Designing a minibinder for the C-terminal domain of a Bacteroidota EF-Tu/EF1A-type protein

The target is a Bacteroidota protein containing a domain of the kind found at the C-terminus of translation elongation factors EF-Tu and EF1A. Its site centers on an exposed strand, M47 to V50, with a loop at D44 to I46, a largely hydrophobic patch at F5 and L74, and polar neighbors R31, D33 and H76.

Target sequence: MNSDFLIVKAKFTLYPTDEGGRKTPIVSGYRPDHVFEYKENSDDLIMAYVGDVNFEGQESLSPGESVMATIRFLRHGDIERFMQIGRVWWIHEARNRIGEAEIITI

Starting binder, 72 residues: FSEEELENSIRVKVKVDINFNPHDEKAAQKVLKKGLKKKGVSFDDVEEWMLVSILYDYENKKKTLVAQVKLK

Backbone model:
Amino acid sequence: MNSDFLIVKAKFTLYPTDEGGRKTPIVSGYRPDHVFEYKENSDDLIMAYVGDVNFEGQESLSPGESVMATIRFLRHGDIERFMQIGRVWWIHEARNRIGEAEIITI
Amino acid sequence: FSEEELENSIRVKVKVDINFNPHDEKAAQKVLKKGLKKKGVSFDDVEEWMLVSILYDYENKKKTLVAQVKLK
């Protein structure tokens, strides 16, 4: 990747509402906080990377559902160090962890 | 933004309170405008902006917003 953009294909999952997830669906292009690590022994965040999530084959995603997505970041900090096939990370709205993602291709 | 649009853009860091909501677009734009002014950039010259990342500092009760700013 020779640009300022880092683009990956990932399985993107929203947690069910009754498990702490969102109450409403999201639409393709959603730009949540992406969290790859937390402070040791804490729920405290270190850095959140903001990147748009573009769904394959559908416009919306409801709580409890998964979709294949292309996720696009602008390069900053240590984000490249997390980019390995099979890497799982967490999706946040503020401190609320509402989903997760797993890298399928880079 | 596109790859071509990044050529005419700058990256701006703005420090805010830990409880600041960076996804409140009007509030984020206000703090970004102040940060741009410190760099000698008028917000009138801004075409578009987006968040890149958020750095958390709970000990000092601050967060740093990193934004990419496309200029006209």

The binder's second strand pairs with the exposed target strand, while its first helix rests near the target's F5. Each trial is compared with the reference, the best design so far. All structures and effects come from a model's assessment of the interface, not from measurement.

Trial 1: what happens when the binder takes V to N at position 52 and S to M at position 53?

Result: Predicted affinity is about the same. N52 keeps the backbone pairing with target V50 and the contact with L74, but leaves H76. M53 trades serine's hydrogen bond to H76 for packing against M47, Y49 and H76, so gains and losses may cancel.

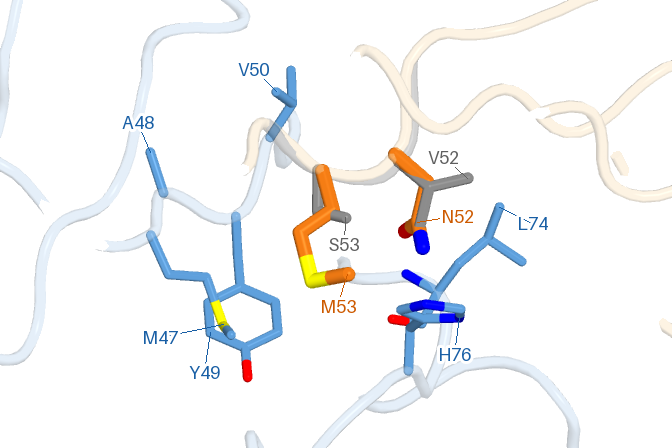
Positions 52 (V to N) and 53 (S to M) near target Y49, V50 and H76, with old side chains gray, new ones orange and target residues blue. Throughout, dashed lines are the polar contacts of just the one model drawn; only those that persist from model to model count as bonds in the text.

Trial 2: how does the binder fare with L to Y at position 55 and Y to N at position 58?

Result: The variant scores level with the reference. Y55 lies against target M47, as leucine does. In the following loop, N58 still touches target D44 and replaces the ring's packing on L45 with a hydrogen bond to that residue's backbone, apparently a fair exchange.

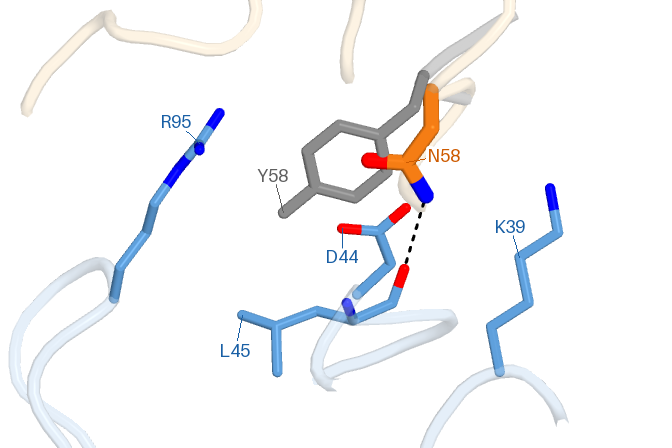
Y to N at position 58, with target K39, D44, L45 and R95.

Trial 3: what follows from L to Y at position 6 and S to V at position 53?

Result: Predicted affinity falls sharply. In the reference, the binder's helix residue L6 sits against target D4, F5 and L74, while S53 touches Y49 and hydrogen-bonds to H76. The variant cannot be placed reliably, so its contacts are unknown, and either substitution could be responsible.

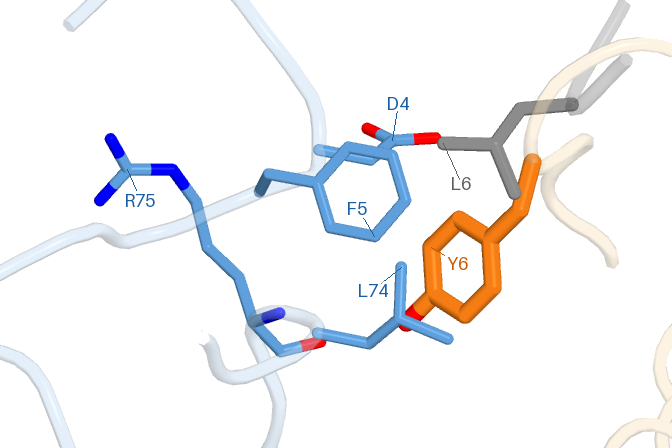
L to Y at position 6, overlaid on the earlier design's pose, with target D4, F5, L74 and R75.

Trial 4: what about S to N at position 2 and E to D at position 5?

Result: The pair is predicted to boost binding and becomes the reference. Binder position 2 only grazes target F5 before and after, and position 5 has no lasting contact, so the contacts do not explain the gain. Asparagine and aspartate often suit the start of a helix, but an effect there is conjecture.

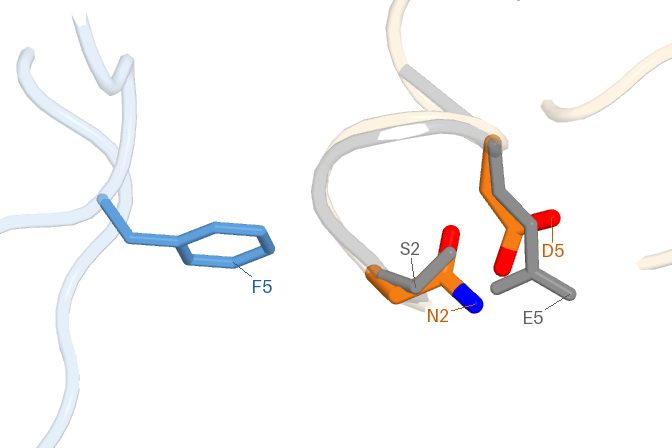
Positions 2 (S to N) and 5 (E to D), with target F5.

Trial 5: what comes of Y to F at position 56 and V to E at position 66?

Result: Predicted binding hardly moves. F56 keeps the backbone pairing with target I46 and extends its packing from L45 and I46 to M47 and A48, suggesting the hydroxyl is dispensable. On the third strand, E66 adds a hydrogen bond to target H76, while binder R11 loses one to the R75 backbone.

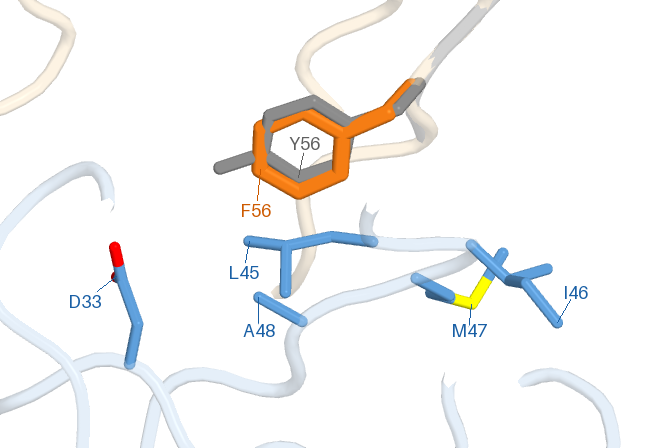
Y to F at position 56, with target D33 and L45 to A48.

Trial 6: how do K to Y at position 13 and L to R at position 55 compare?

Result: Predicted affinity holds steady. On the first strand, Y13 packs against target H76, which lysine only brushes. R55 still contacts target M47, probably through its hydrocarbon stem. Leucine, tyrosine and arginine all make that contact, so position 55 seems permissive.

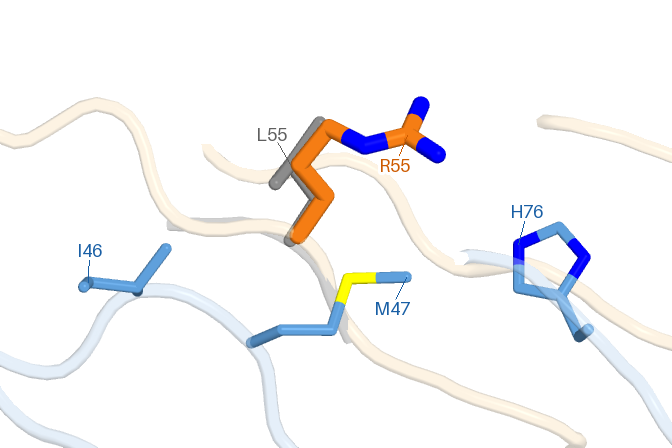
L to R at position 55, with target I46, M47 and H76.

Trial 7: what is the effect of N to H at position 2 and L to V at position 51?

Result: The variant scores about even with the reference. H2 remains at the fringe of target F5. The shorter V51 no longer reaches target V50 but keeps its hydrogen bond to R31, which uses the binder's backbone and so needs no particular side chain.

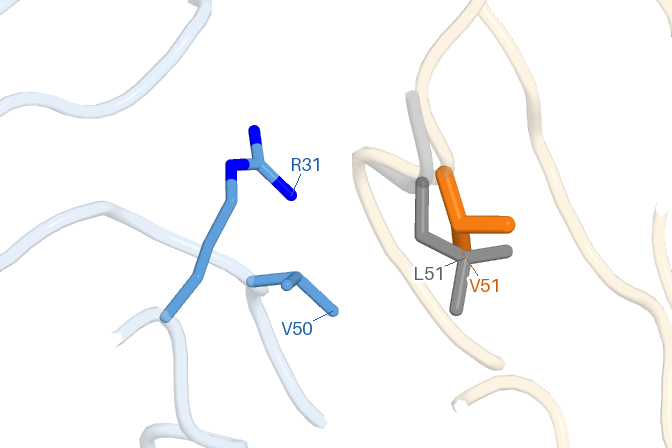
L to V at position 51, with target R31 and V50.

Trial 8: what does L to F at position 6 do alone?

Result: Predicted affinity is essentially unchanged. The ring meets the same target residues as leucine: D4, F5 and L74. This patch can accept an aromatic group, so ring size alone is an unlikely explanation for trial 3.

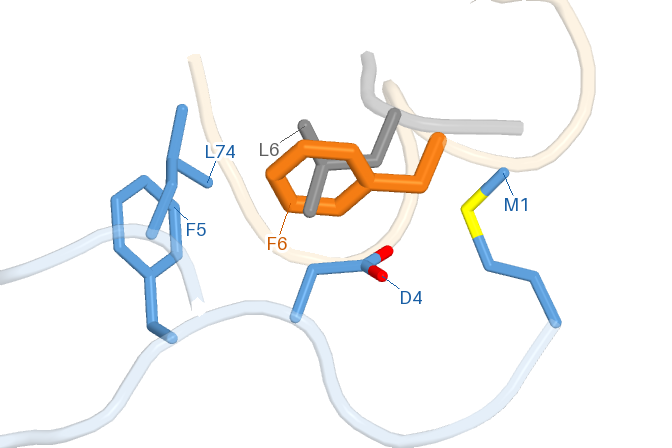
L to F at position 6, with target M1, D4, F5 and L74.

Trial 9: what happens with F to G at position 1 and I to V at position 54?

Result: There is little change in predicted binding. G1 loses the backbone hydrogen bond to target R72, and binder E3 lets go of target S3 and F5, suggesting these outer contacts are not essential. V54, branched and hydrophobic like isoleucine, preserves the backbone pairing with target A48.

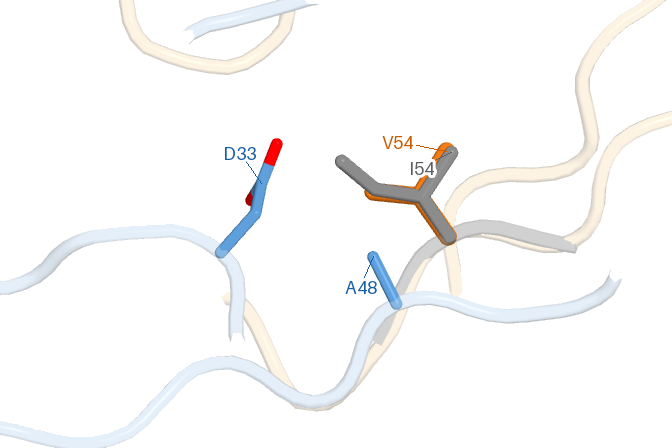
I to V at position 54, with target D33 and A48.

Trial 10: what follows from L to I at position 51 and K to A at position 63?

Result: Predicted affinity stays about where it is. Like valine, I51 keeps its backbone bond to target R31 and gives up packing on V50, which again looks expendable. Position 63, on the third strand, makes no consistent target contact with either side chain.

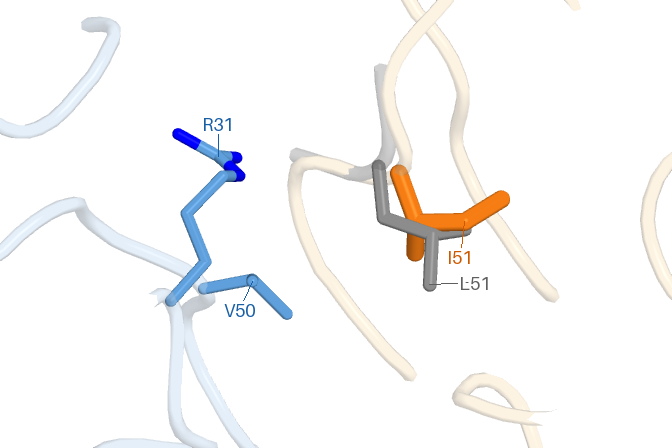
L to I at position 51, with target R31 and V50.

Trial 11: how does the binder respond to M to L at position 50 and V to A at position 52?

Result: It scores much like the reference. L50 retains target R31 and L74 and adds F5, a natural partner for a hydrophobic side chain. The smaller A52 loses target H76 but still touches L74 and pairs with the V50 backbone.

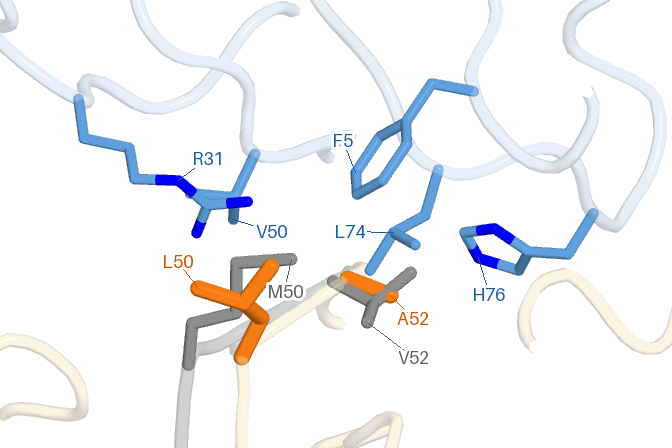
Positions 50 (M to L) and 52 (V to A), with target F5, R31, V50, L74 and H76.

Trial 12: what about E to D at position 3 and V to T at position 52?

Result: Predicted affinity barely shifts. D3 loses glutamate's contacts with target S3 and F5 and sits near the like-charged D4. T52 behaves as asparagine and alanine do, keeping target V50 and L74 but not H76. Backbone pairing seems to matter more here than side-chain identity.

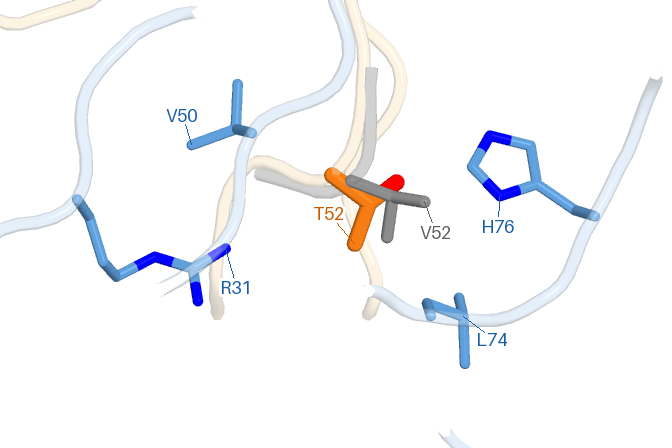
V to T at position 52, with target R31, V50, L74 and H76.

Trial 13: what comes of E to D at position 3 with S to V at position 53?

Result: Predicted affinity is far lower, and the model finds no dependable placement from which to read contacts. D3 is tolerated in trial 12, whereas V53 also appears in trial 3, so suspicion falls on valine, though it is never tested alone. Its branch next to the backbone may crowd target Y49 and H76, where flexible methionine can adapt.

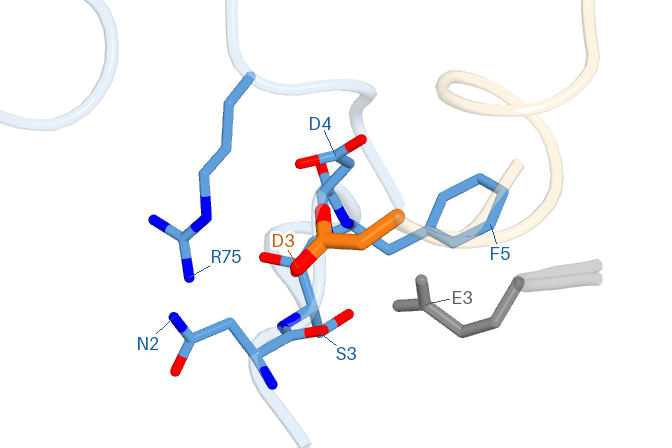
E to D at position 3, overlaid on the earlier design's pose, with target N2 to F5 and R75.

Trial 14: what does S to A at position 53 do alone?

Result: Predicted affinity rises, and this variant becomes the reference. Alanine gives up the hydrogen bond to target H76 and nestles against M47, Y49 and H76. A small nonpolar group may fit best here, avoiding both the cost of burying a hydroxyl and the bulk of valine or methionine.

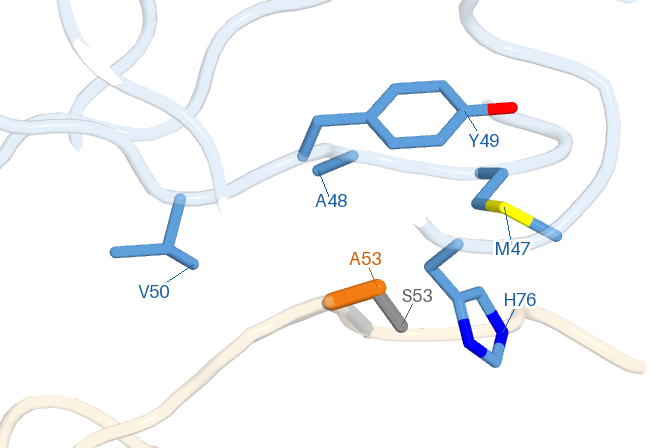
S to A at position 53, with target M47 to V50 and H76.

Trial 15: what is the effect of F to M at position 1 and K to M at position 63?

Result: The variant scores above the reference and replaces it. M1 keeps the backbone bond to target R72, and position 63 still has no stable contact. Elsewhere, binder I54 gains packing on target V50, Y58 reaches R95, and E59 forms a salt bridge with K39, while A53 loses M47 and Y49. A small shift in seating may explain the gain, but neither substitution can be credited alone.

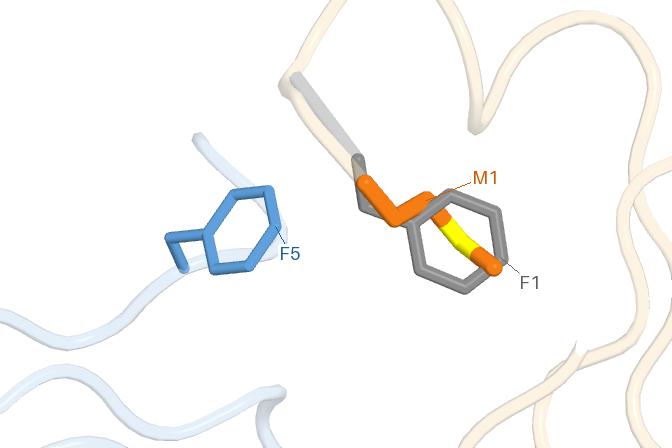
F to M at position 1, with target F5.

Trial 16: what happens with M to L at position 1 and I to R at position 54?

Result: The pair is predicted to diminish binding greatly. L1 keeps the bond to target R72. R54 still pairs with target A48 but swaps packing on V50 for a salt bridge with D33. Binder H23 loses its packing on D33 and moves toward E93 and A94, and the L51 contact with V50 and E59 bridge to K39 disappear. Arginine is the likelier cause, perhaps by disturbing its neighbors, although it is not isolated.

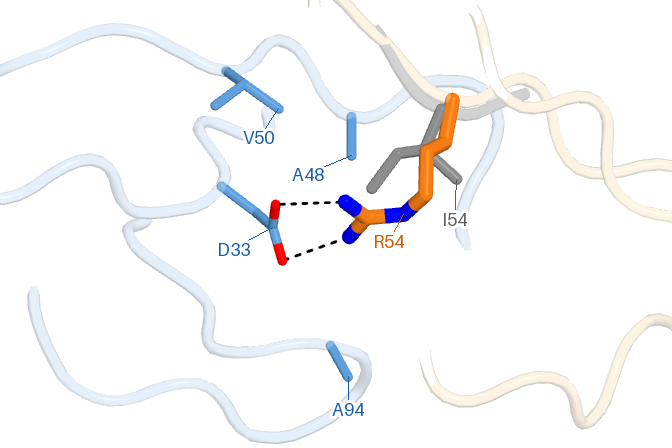
I to R at position 54, with target D33, A48, V50 and A94.

The best design overall comes from trial 15 and carries F to M at position 1, S to N at position 2, E to D at position 5, S to A at position 53 and K to M at position 63. Its predicted affinity is far higher than the starting binder's, and its interface is modelled with confidence.

Final sequence: MNEEDLENSIRVKVKVDINFNPHDEKAAQKVLKKGLKKKGVSFDDVEEWMLVAILYDYENKKMTLVAQVKLK

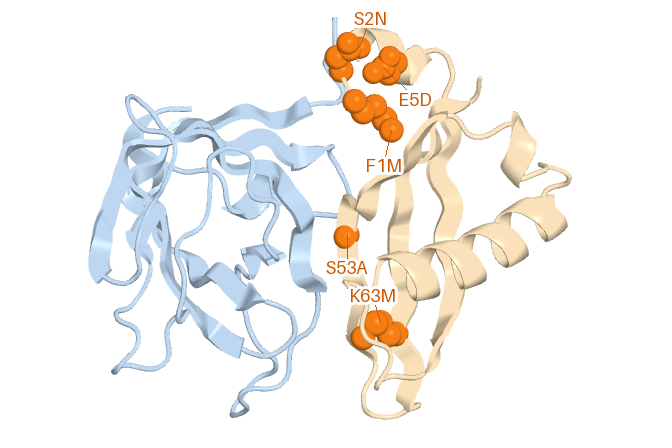
The final complex, with the target pale blue, the binder pale orange and side chains that differ from the start as orange spheres.

What does this target want from a binder? The predictions favor a strand whose positions 52, 54 and 56 pair with the backbone of target V50, A48 and I46, flanked by a backbone bond from position 51 to R31. They favor alanine at 53 beside target H76, isoleucine or valine at 54, an aromatic ring at 56, and hydrophobic residues at 6 and 50 over target F5 and L74. Around the rim of the best design, binder R11 bonds to target R75 and H76, H23 to D33, Y58 to R95 and E59 to K39.

Side chains at binder positions 51, 52 and 55 can vary with little predicted effect, while changes with little direct contact, such as the pair at 2 and 5, can still help. The predictions argue against valine at 53 and arginine at 54, and leave tyrosine at 6 in doubt, though each is seen only alongside another substitution.